# A nanobody against a DUF2442 protein, swap by swap

The starting design is a nanobody modelled against a bacterial DUF2442 domain-containing protein. Every structure and every effect on binding described here is computed, and none has been tested experimentally.

Target sequence: MIYVTKVQVVGPNSLLLTYNDGLVKPVNLRRMLWGEIFEHLRDLDYFAQVQLNEWTVYWPNGADFAPEFLYQMEPEPSPLVKA

Starting binder: EVQLVESGGRLVRTGGSLRLSCAASGFTSIIKTVGWFRQAPGKEREVVAAIITVDGSTTHASFVKGRFTISRDNAKNTVYLQMNSLKPEDTAVYYCAAARHHGPISPEFMDYWGQGTQVTVSS

Predicted starting complex, target first:
């Protein structure tokens, strides 16, 4: 069973997530905000209010994502220096 | 612990209307989203519409273009899909699904599924 253990906001609609298996992965949720419950997340100040329960990330209005989905997302490309 | 049962699928003519029902039973308080999906022969299951239990808001796939409407009767733990202006390409097995989360709404990430109900639209 996969669940999120840490969350950090690292950009507009971007989270750095740590999972119970130790994986650390940045994800961009911008294109996954389907439905009215997610519209508030487009506002950066609201997005930054992300919280963590024993299972996954959520926002004050109750919006959340399945932890298995977050785990399977392709990592957001880093703009950092190439090797 | 959550069971979903669809009903209402049948043969209808092009241009006709049909209402599908999805009755939920068991420990339904954990459900955050209910959605309708469909699968035509040889195609992948696709979302048609979804409704959020906390505020009743709805979202519909663009391909239904106001022809289909999802709705809910909280007193009966039942979600409906009203289908109008039916076309032969709407022929599919329609599935009710529920999730303990709000996103994403896709076949891979739904937690509970009904057995499906067949809708056939004749030309």
């Amino acid at each position: 069973m996969i669940y999120v253990t840490k969350v950090q906001v690292v950009g507009p609609n971007s989270l750095l997530l740590t999972y119970n298996d130790g994986l650390v992965k940045p994800v961009n949720l911008r294109r996954m905000l389907w439905g009215e419950i997610f519209e508030h997340l487009r506002d950066l100040d609201y997005f930054a209010q992300v919280q963590l329960n024993e299972w996954t990330v959520y926002w004050p209005n109750g919006a959340d994502f399945a932890p298995e989905f977050l785990y399977q997302m392709e990592p957001e490309p880093s703009p950092l220096v190439k090797a | 612990e959550v069971q979903l049962v669809e009903s209402g699928g049948r043969l209808v003519r092009t241009g006709g209307s049909l209402r599908l029902s999805c009755a939920a039973s068991g420990f339904t308080s954990i459900i955050k989203t209910v959605g309708w999906f469909r699968q035509a022969p040889g195609k992948e299951r696709e979302v048609v519409a979804a409704i959020i239990t906390v505020d009743g808001s709805t979202t519909h796939a663009s391909f239904v273009k106001g022809r289909f409407t999802i709705s809910r009767d909280n007193a009966k733990n039942t979600v409906y899909l009203q289908m109008n202006s039916l076309k032969p390409e709407d022929t599919a097995v329609y599935y009710c699904a529920a999730a303990r989360h709000h996103g994403p709404i896709s076949p891979e990430f739904m937690d509970y599924w009904g057995q499906g109900t067949q809708v056939t639209v004749s030309s």

Numbering runs sequentially along each chain, without an antibody scheme. The binder's CDR3 loop lies along target residues Gly62 to Ala66 and reaches the helix carrying Glu68, Phe69 and Gln72. CDR2 covers the target stretch from Trp34 to Ile37, while binder Lys32, in CDR1, forms a salt bridge with target Asp64.

Each round makes one swap in the running best, which at first is the starting design.

## Round 1: H101K

Binder His101, in CDR3, rests against target Ala66. The H101K change is predicted to hurt binding severely. The variant cannot be placed reliably on the target, so its contacts are unknown. A flexible, charged chain may be a poor substitute for a flat ring here.

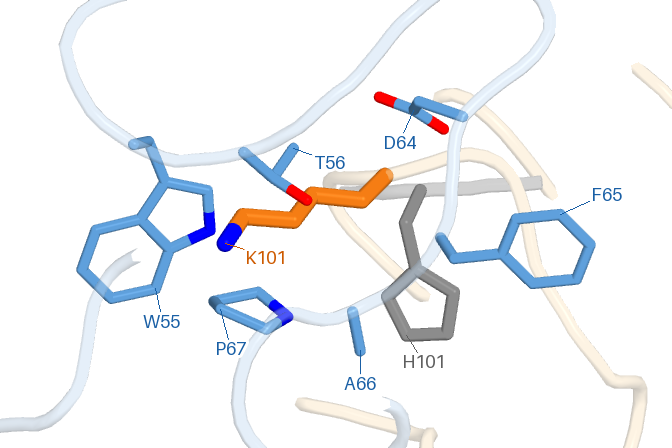
H101K laid onto the earlier design's pose, with the old side chain gray, the new one orange and target residues, including Asp64 and Ala66, blue. Only one of the repeated predictions is pictured each time, with dashes for its possible hydrogen bonds; the discussion ignores those that don't recur across predictions.

## Round 2: V34M

Binder Val34, in CDR1, has no consistent contact with the target. The predicted effect of V34M is that binding gets neither stronger nor weaker, so valine stays. Methionine does not engage the target either. Binder Ala50 loses its contact with target Trp34, apparently at little cost.

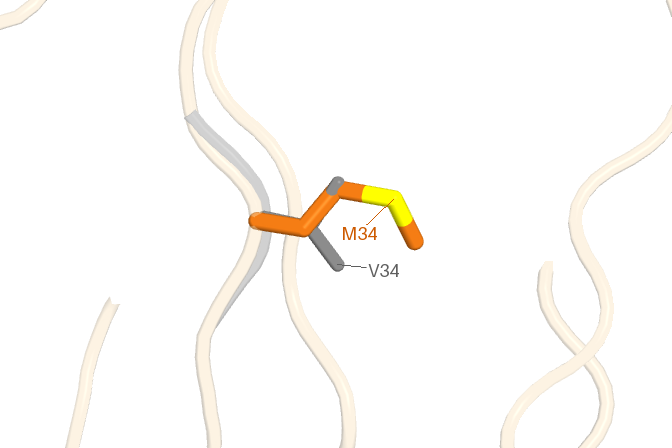
V34M, with no target residue near enough to be drawn.

## Round 3: F109M

Binder Phe109, in CDR3, lies against Glu68, Phe69 and Gln72 of the target helix. If F109M were made, binding would be expected to suffer. No dependable bound arrangement emerges. Methionine is still hydrophobic, so the missing feature may be the broad face of the ring.

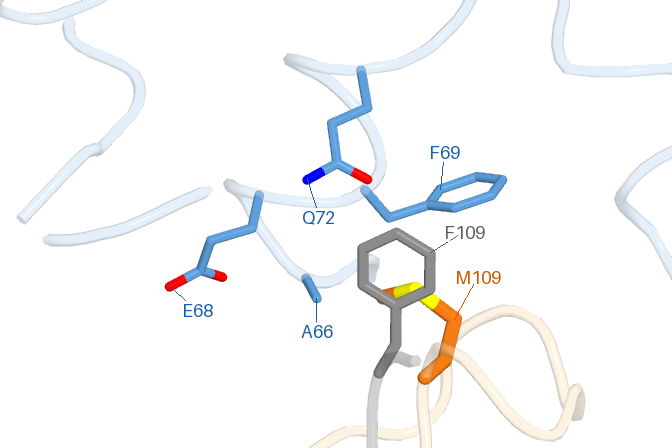
F109M beside target Glu68, Phe69 and Gln72.

## Round 4: S57H

Binder Ser57, in CDR2, touches target Glu36. Computed against the running best, S57H comes out negative for binding. Its placement is too uncertain to read contacts from, though an imidazole ring may be too bulky for the space serine occupies.

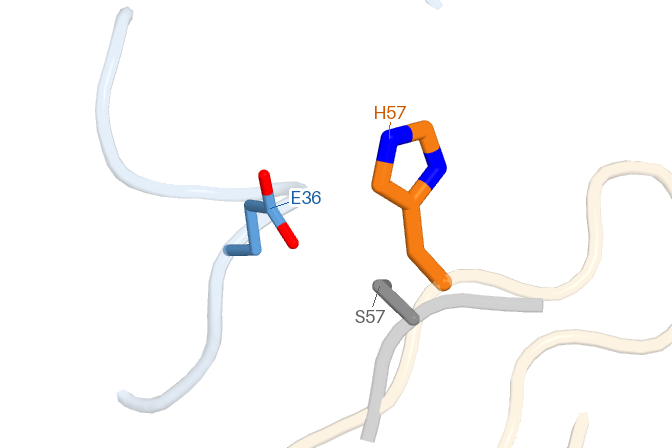
S57H beside target Glu36.

## Round 5: F109W

This swap enlarges binder Phe109, the ring that meets target Glu68, Phe69 and Gln72. If we introduce F109W, we expect steady binding, and phenylalanine stays. Tryptophan touches the same residues, which suggests that either aromatic face serves and the extra area adds little.

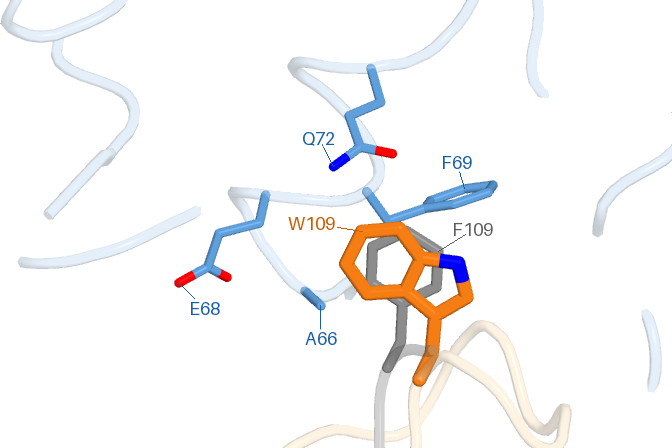
F109W with target Ala66, Glu68, Phe69 and Gln72.

## Round 6: H101Y

Tyrosine replaces binder His101, whose partner is target Ala66. Introduced into the binder, H101Y gives a predicted affinity that is greatly improved, and the swap is carried forward. Tyr101 keeps that contact and also reaches target Thr56, Asp64, Phe65 and Pro67. Its larger ring probably covers loop surface that histidine leaves exposed, and aromatic rings often sit well against proline.

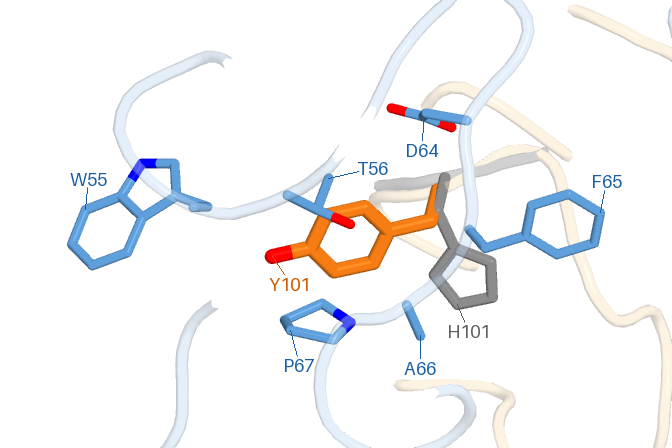
H101Y among target Thr56, Asp64, Phe65, Ala66 and Pro67.

## Round 7: T59S

Binder Thr59, in CDR2, sits against target Trp34 and Gly35. The T59S change is modelled as neutral for binding and is not kept. Serine still touches target Trp34, gives up Gly35 and hydrogen-bonds to the backbone of Glu36. The polar gain may offset the lost packing.

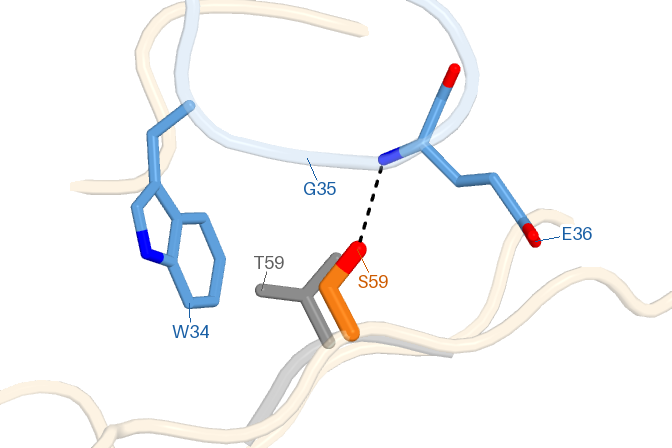
T59S near target Trp34, Gly35 and Glu36.

## Round 8: G103M

Binder Gly103, in CDR3, makes backbone-to-backbone hydrogen bonds with target Asp64 and Ala66. The expected effect of G103M is that binding gets much weaker. Methionine reaches target Trp34, Phe38 and Phe65, but the bond to Asp64 disappears. Binder Ser57 also loses target Glu36, and binder Thr59 loses target Gly35. Making room for a side chain seems to disturb the surrounding fit.

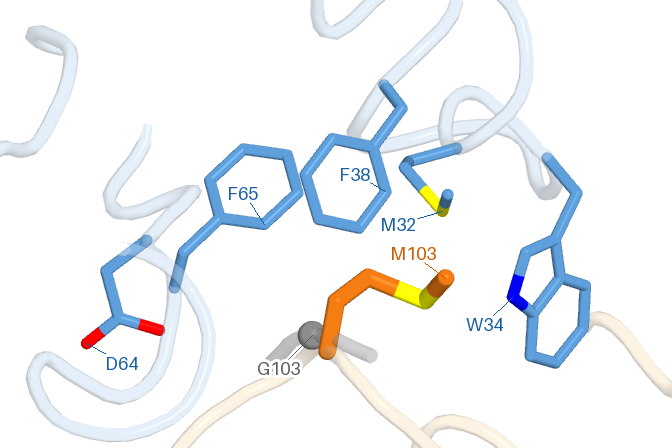
G103M among target Trp34, Phe38, Asp64 and Phe65.

## Round 9: H102P

Binder His102, in CDR3, touches target Ile37, Phe38 and Ala63. It hydrogen-bonds to the backbone of target Gly62 and, through both its side chain and its backbone, to Asp64. With H102P, binding is predicted to be badly compromised. The model finds no trustworthy placement. Proline lacks both a backbone NH and a polar side chain, so it plausibly breaks this network.

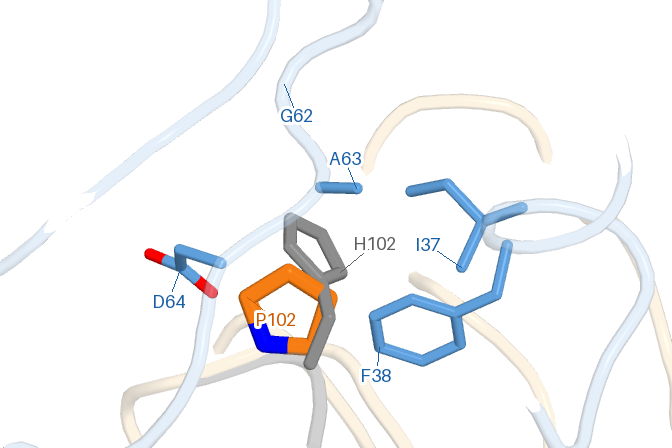
H102P laid onto the earlier design's pose, near target Ile37, Gly62 and Asp64.

## Round 10: F109Q

A polar amide replaces the ring of binder Phe109, which contacts target Glu68, Phe69 and Gln72. Against the running best, the computed outcome of F109Q is negative for binding. Glutamine only grazes target Ala66 and Phe69, and probably leaves uncovered much of the helix surface that the ring buries.

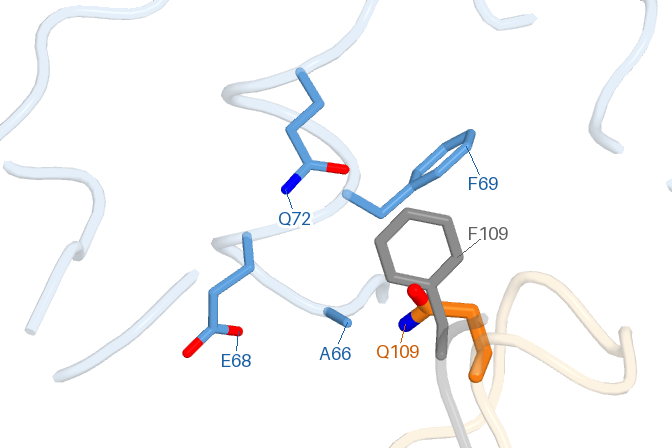
F109Q near target Ala66, Glu68, Phe69 and Gln72.

## Round 11: G103Y

An aromatic side chain is added at binder Gly103, whose backbone pairs with target Asp64 and Ala66. If we introduce G103Y, the prediction is looser binding. Tyrosine preserves the pairing and touches target Met32, Trp34, Phe38, Phe65 and Phe69, while binder Thr59 loses target Gly35. The contacts alone do not explain the decline. Crowding or backbone strain may outweigh the added packing.

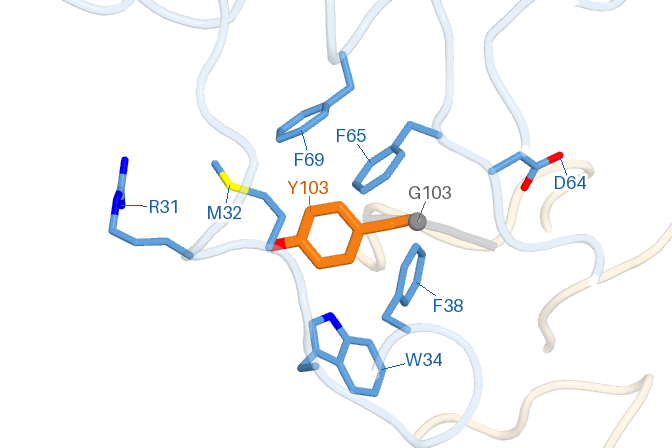
G103Y among target Met32, Trp34, Phe38, Phe65 and Phe69.

## Round 12: I52M

Binder Ile52, in CDR2, leans on target Ile37. Introduced into the binder, I52M gives an improved predicted affinity and joins H101Y in the running best. Methionine has the same partner, so no new contact at this position explains the gain. Its unbranched, flexible chain may settle more comfortably against that hydrophobic side chain.

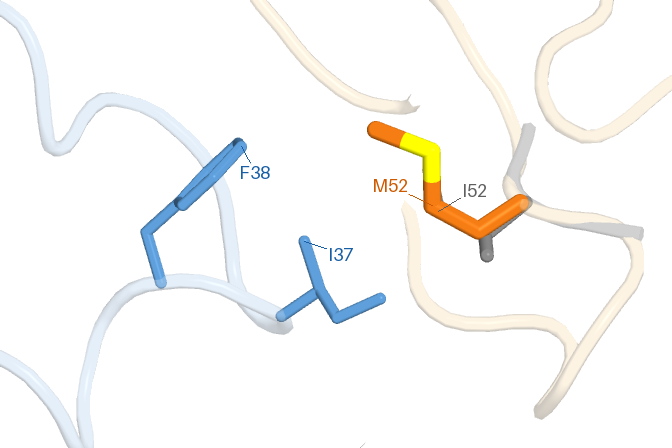
I52M beside target Ile37 and Phe38.

## Round 13: Y101D

Binder Tyr101 spans target Thr56 and the stretch from Asp64 to Pro67. The Y101D change is expected to hurt binding greatly. The variant has no well-defined position on the target. Aspartate removes the ring and would put a negative charge near target Asp64, and either could contribute.

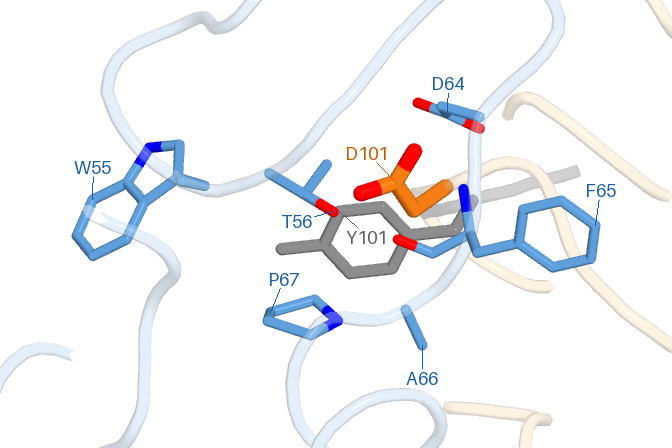
Y101D laid onto the earlier design's pose, near target Thr56, Asp64 and Pro67.

## Round 14: F109L

Leucine replaces binder Phe109, the partner of target Glu68, Phe69 and Gln72. The predicted effect of F109L is that binding gets much weaker. Only the contact with target Phe69 survives. Taken together, the swaps here suggest that the helix favors a flat aromatic face, and that hydrophobicity alone is not enough.

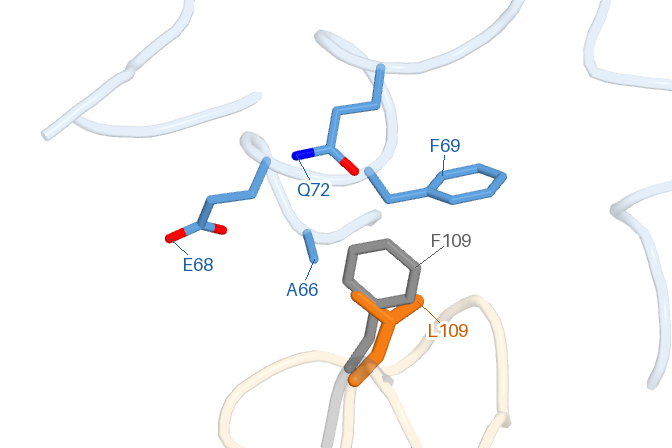
F109L beside target Glu68, Phe69 and Gln72.

## Round 15: T59I

This swap removes the hydroxyl of binder Thr59, which touches target Trp34 and Gly35. If T59I were made, binding would be expected to remain about the same, so threonine stays. Isoleucine retains only target Trp34. Binder Thr58 loses a backbone hydrogen bond to target Glu36, and binder His102 loses contact with target Ala63. Why these losses cost so little is unclear, although every residue tried here preserves the tryptophan contact.

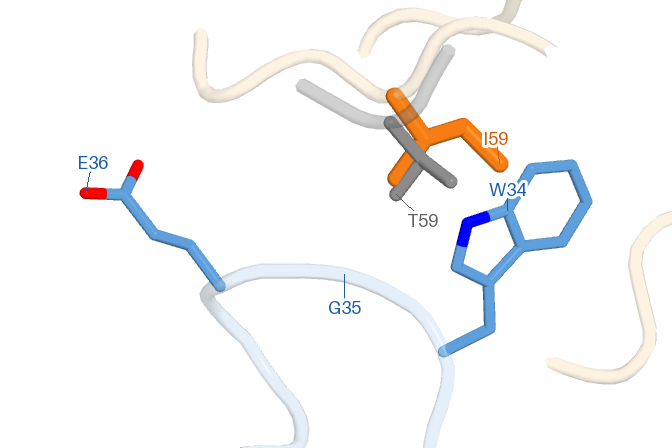
T59I near target Trp34, Gly35 and Glu36.

## Round 16: H102T

Binder His102 contacts target Ile37, Phe38 and Ala63 and hydrogen-bonds with Gly62 and Asp64. Computed against the running best, H102T is strongly positive for binding, and it is carried forward. Threonine gives up target Phe38 and Gly62, keeps the other interactions and adds a hydrogen bond to the backbone of Asp64. Its hydroxyl, held close to the main chain, probably fastens CDR3 more snugly to this target loop.

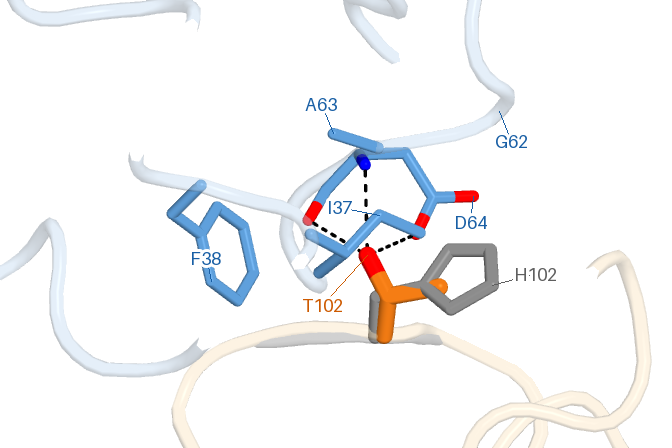
H102T among target Ile37, Phe38, Gly62, Ala63 and Asp64.

## Round 17: T102I

Binder Thr102 touches target Ile37 and Ala63 and hydrogen-bonds with Asp64. If we introduce T102I, we expect far looser binding. Isoleucine contacts target Ile37 and Phe38, and its backbone still bonds to Asp64, but the side-chain hydrogen bonds and the Ala63 contact are gone. Since both residues branch at the beta carbon, the lost hydroxyl is the likeliest cause.

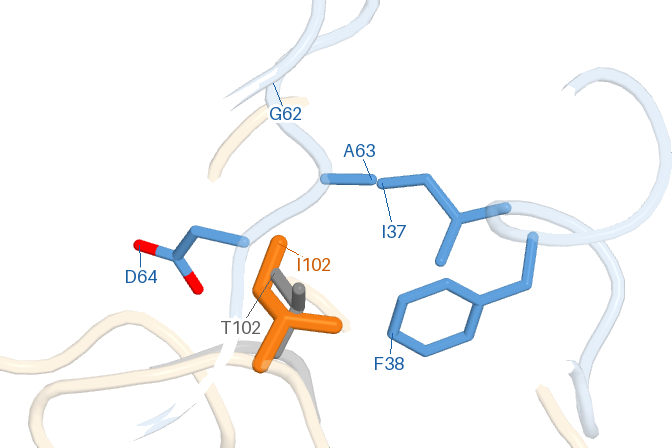
T102I near target Ile37, Phe38, Ala63 and Asp64.

## Round 18: Y101R

Binder Tyr101 lies across target Thr56, Asp64, Phe65, Ala66 and Pro67. Introduced into the binder, Y101R gives a reduced predicted affinity. Arginine keeps target Asp64, Phe65 and Ala66 but loses Thr56 and Pro67, and no salt bridge to Asp64 appears. Coverage by a ring seems to matter more here than a complementary charge.

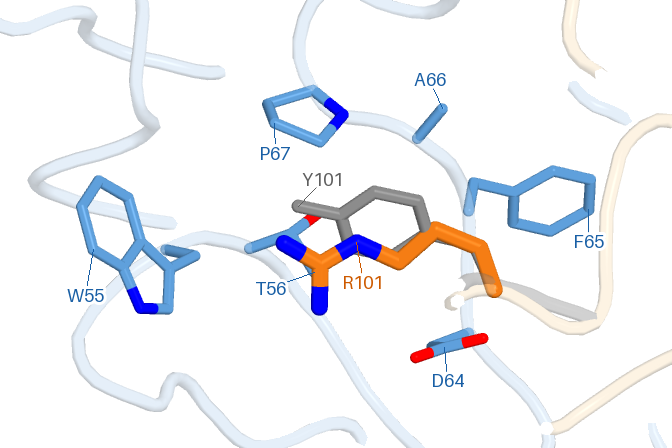
Y101R among target Thr56, Asp64, Phe65, Ala66 and Pro67.

## The final design

The best design of the series carries H101Y, I52M and H102T, and is predicted to bind far better than the start.

Final binder: EVQLVESGGRLVRTGGSLRLSCAASGFTSIIKTVGWFRQAPGKEREVVAAIMTVDGSTTHASFVKGRFTISRDNAKNTVYLQMNSLKPEDTAVYYCAAARYTGPISPEFMDYWGQGTQVTVSS

Its interface is modelled with confidence. CDR3 follows the target loop around Asp64, while in CDR2, Ser57 touches target Glu36 and Ile37 and the backbone of binder Thr58 hydrogen-bonds with target Glu36.

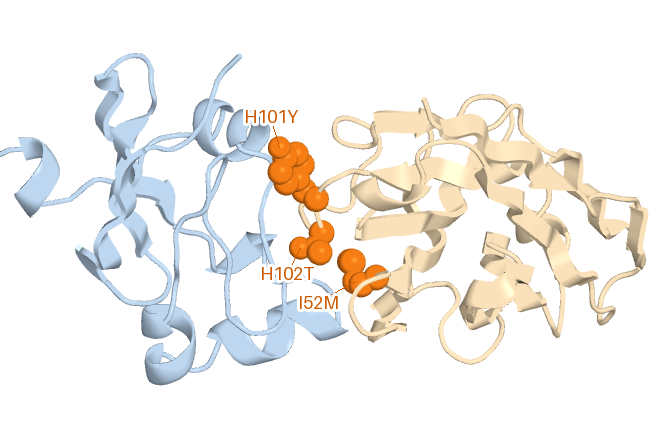
The whole final complex, with the target pale blue, the binder pale orange and side chains that differ from the start as orange spheres.

## What this target wants from a binder

The predictions favor a close fit between CDR3 and the target stretch from Ala63 to Pro67. Among the residues tried, binder position 101 does best with tyrosine, whose ring reaches target Thr56 and Pro67. Binder position 102 favors threonine, a small side chain that hydrogen-bonds with target Asp64, and position 103 favors glycine for pairing with the target backbone. Binder position 109 calls for an aromatic face against the helix, either phenylalanine or tryptophan.

Around this core, methionine is favored over isoleucine at binder position 52, and serine over histidine at 57. Position 59 accepts threonine, serine or isoleucine against target Trp34. Binder Lys32, Val47, Pro104 and Ile105 also contact the target, but their preferences are untested.

The predictions argue against charged residues at binder position 101, proline or isoleucine at 102, and non-aromatic residues at 109. They also disfavor bulky side chains at 103, even when these touch more of the target.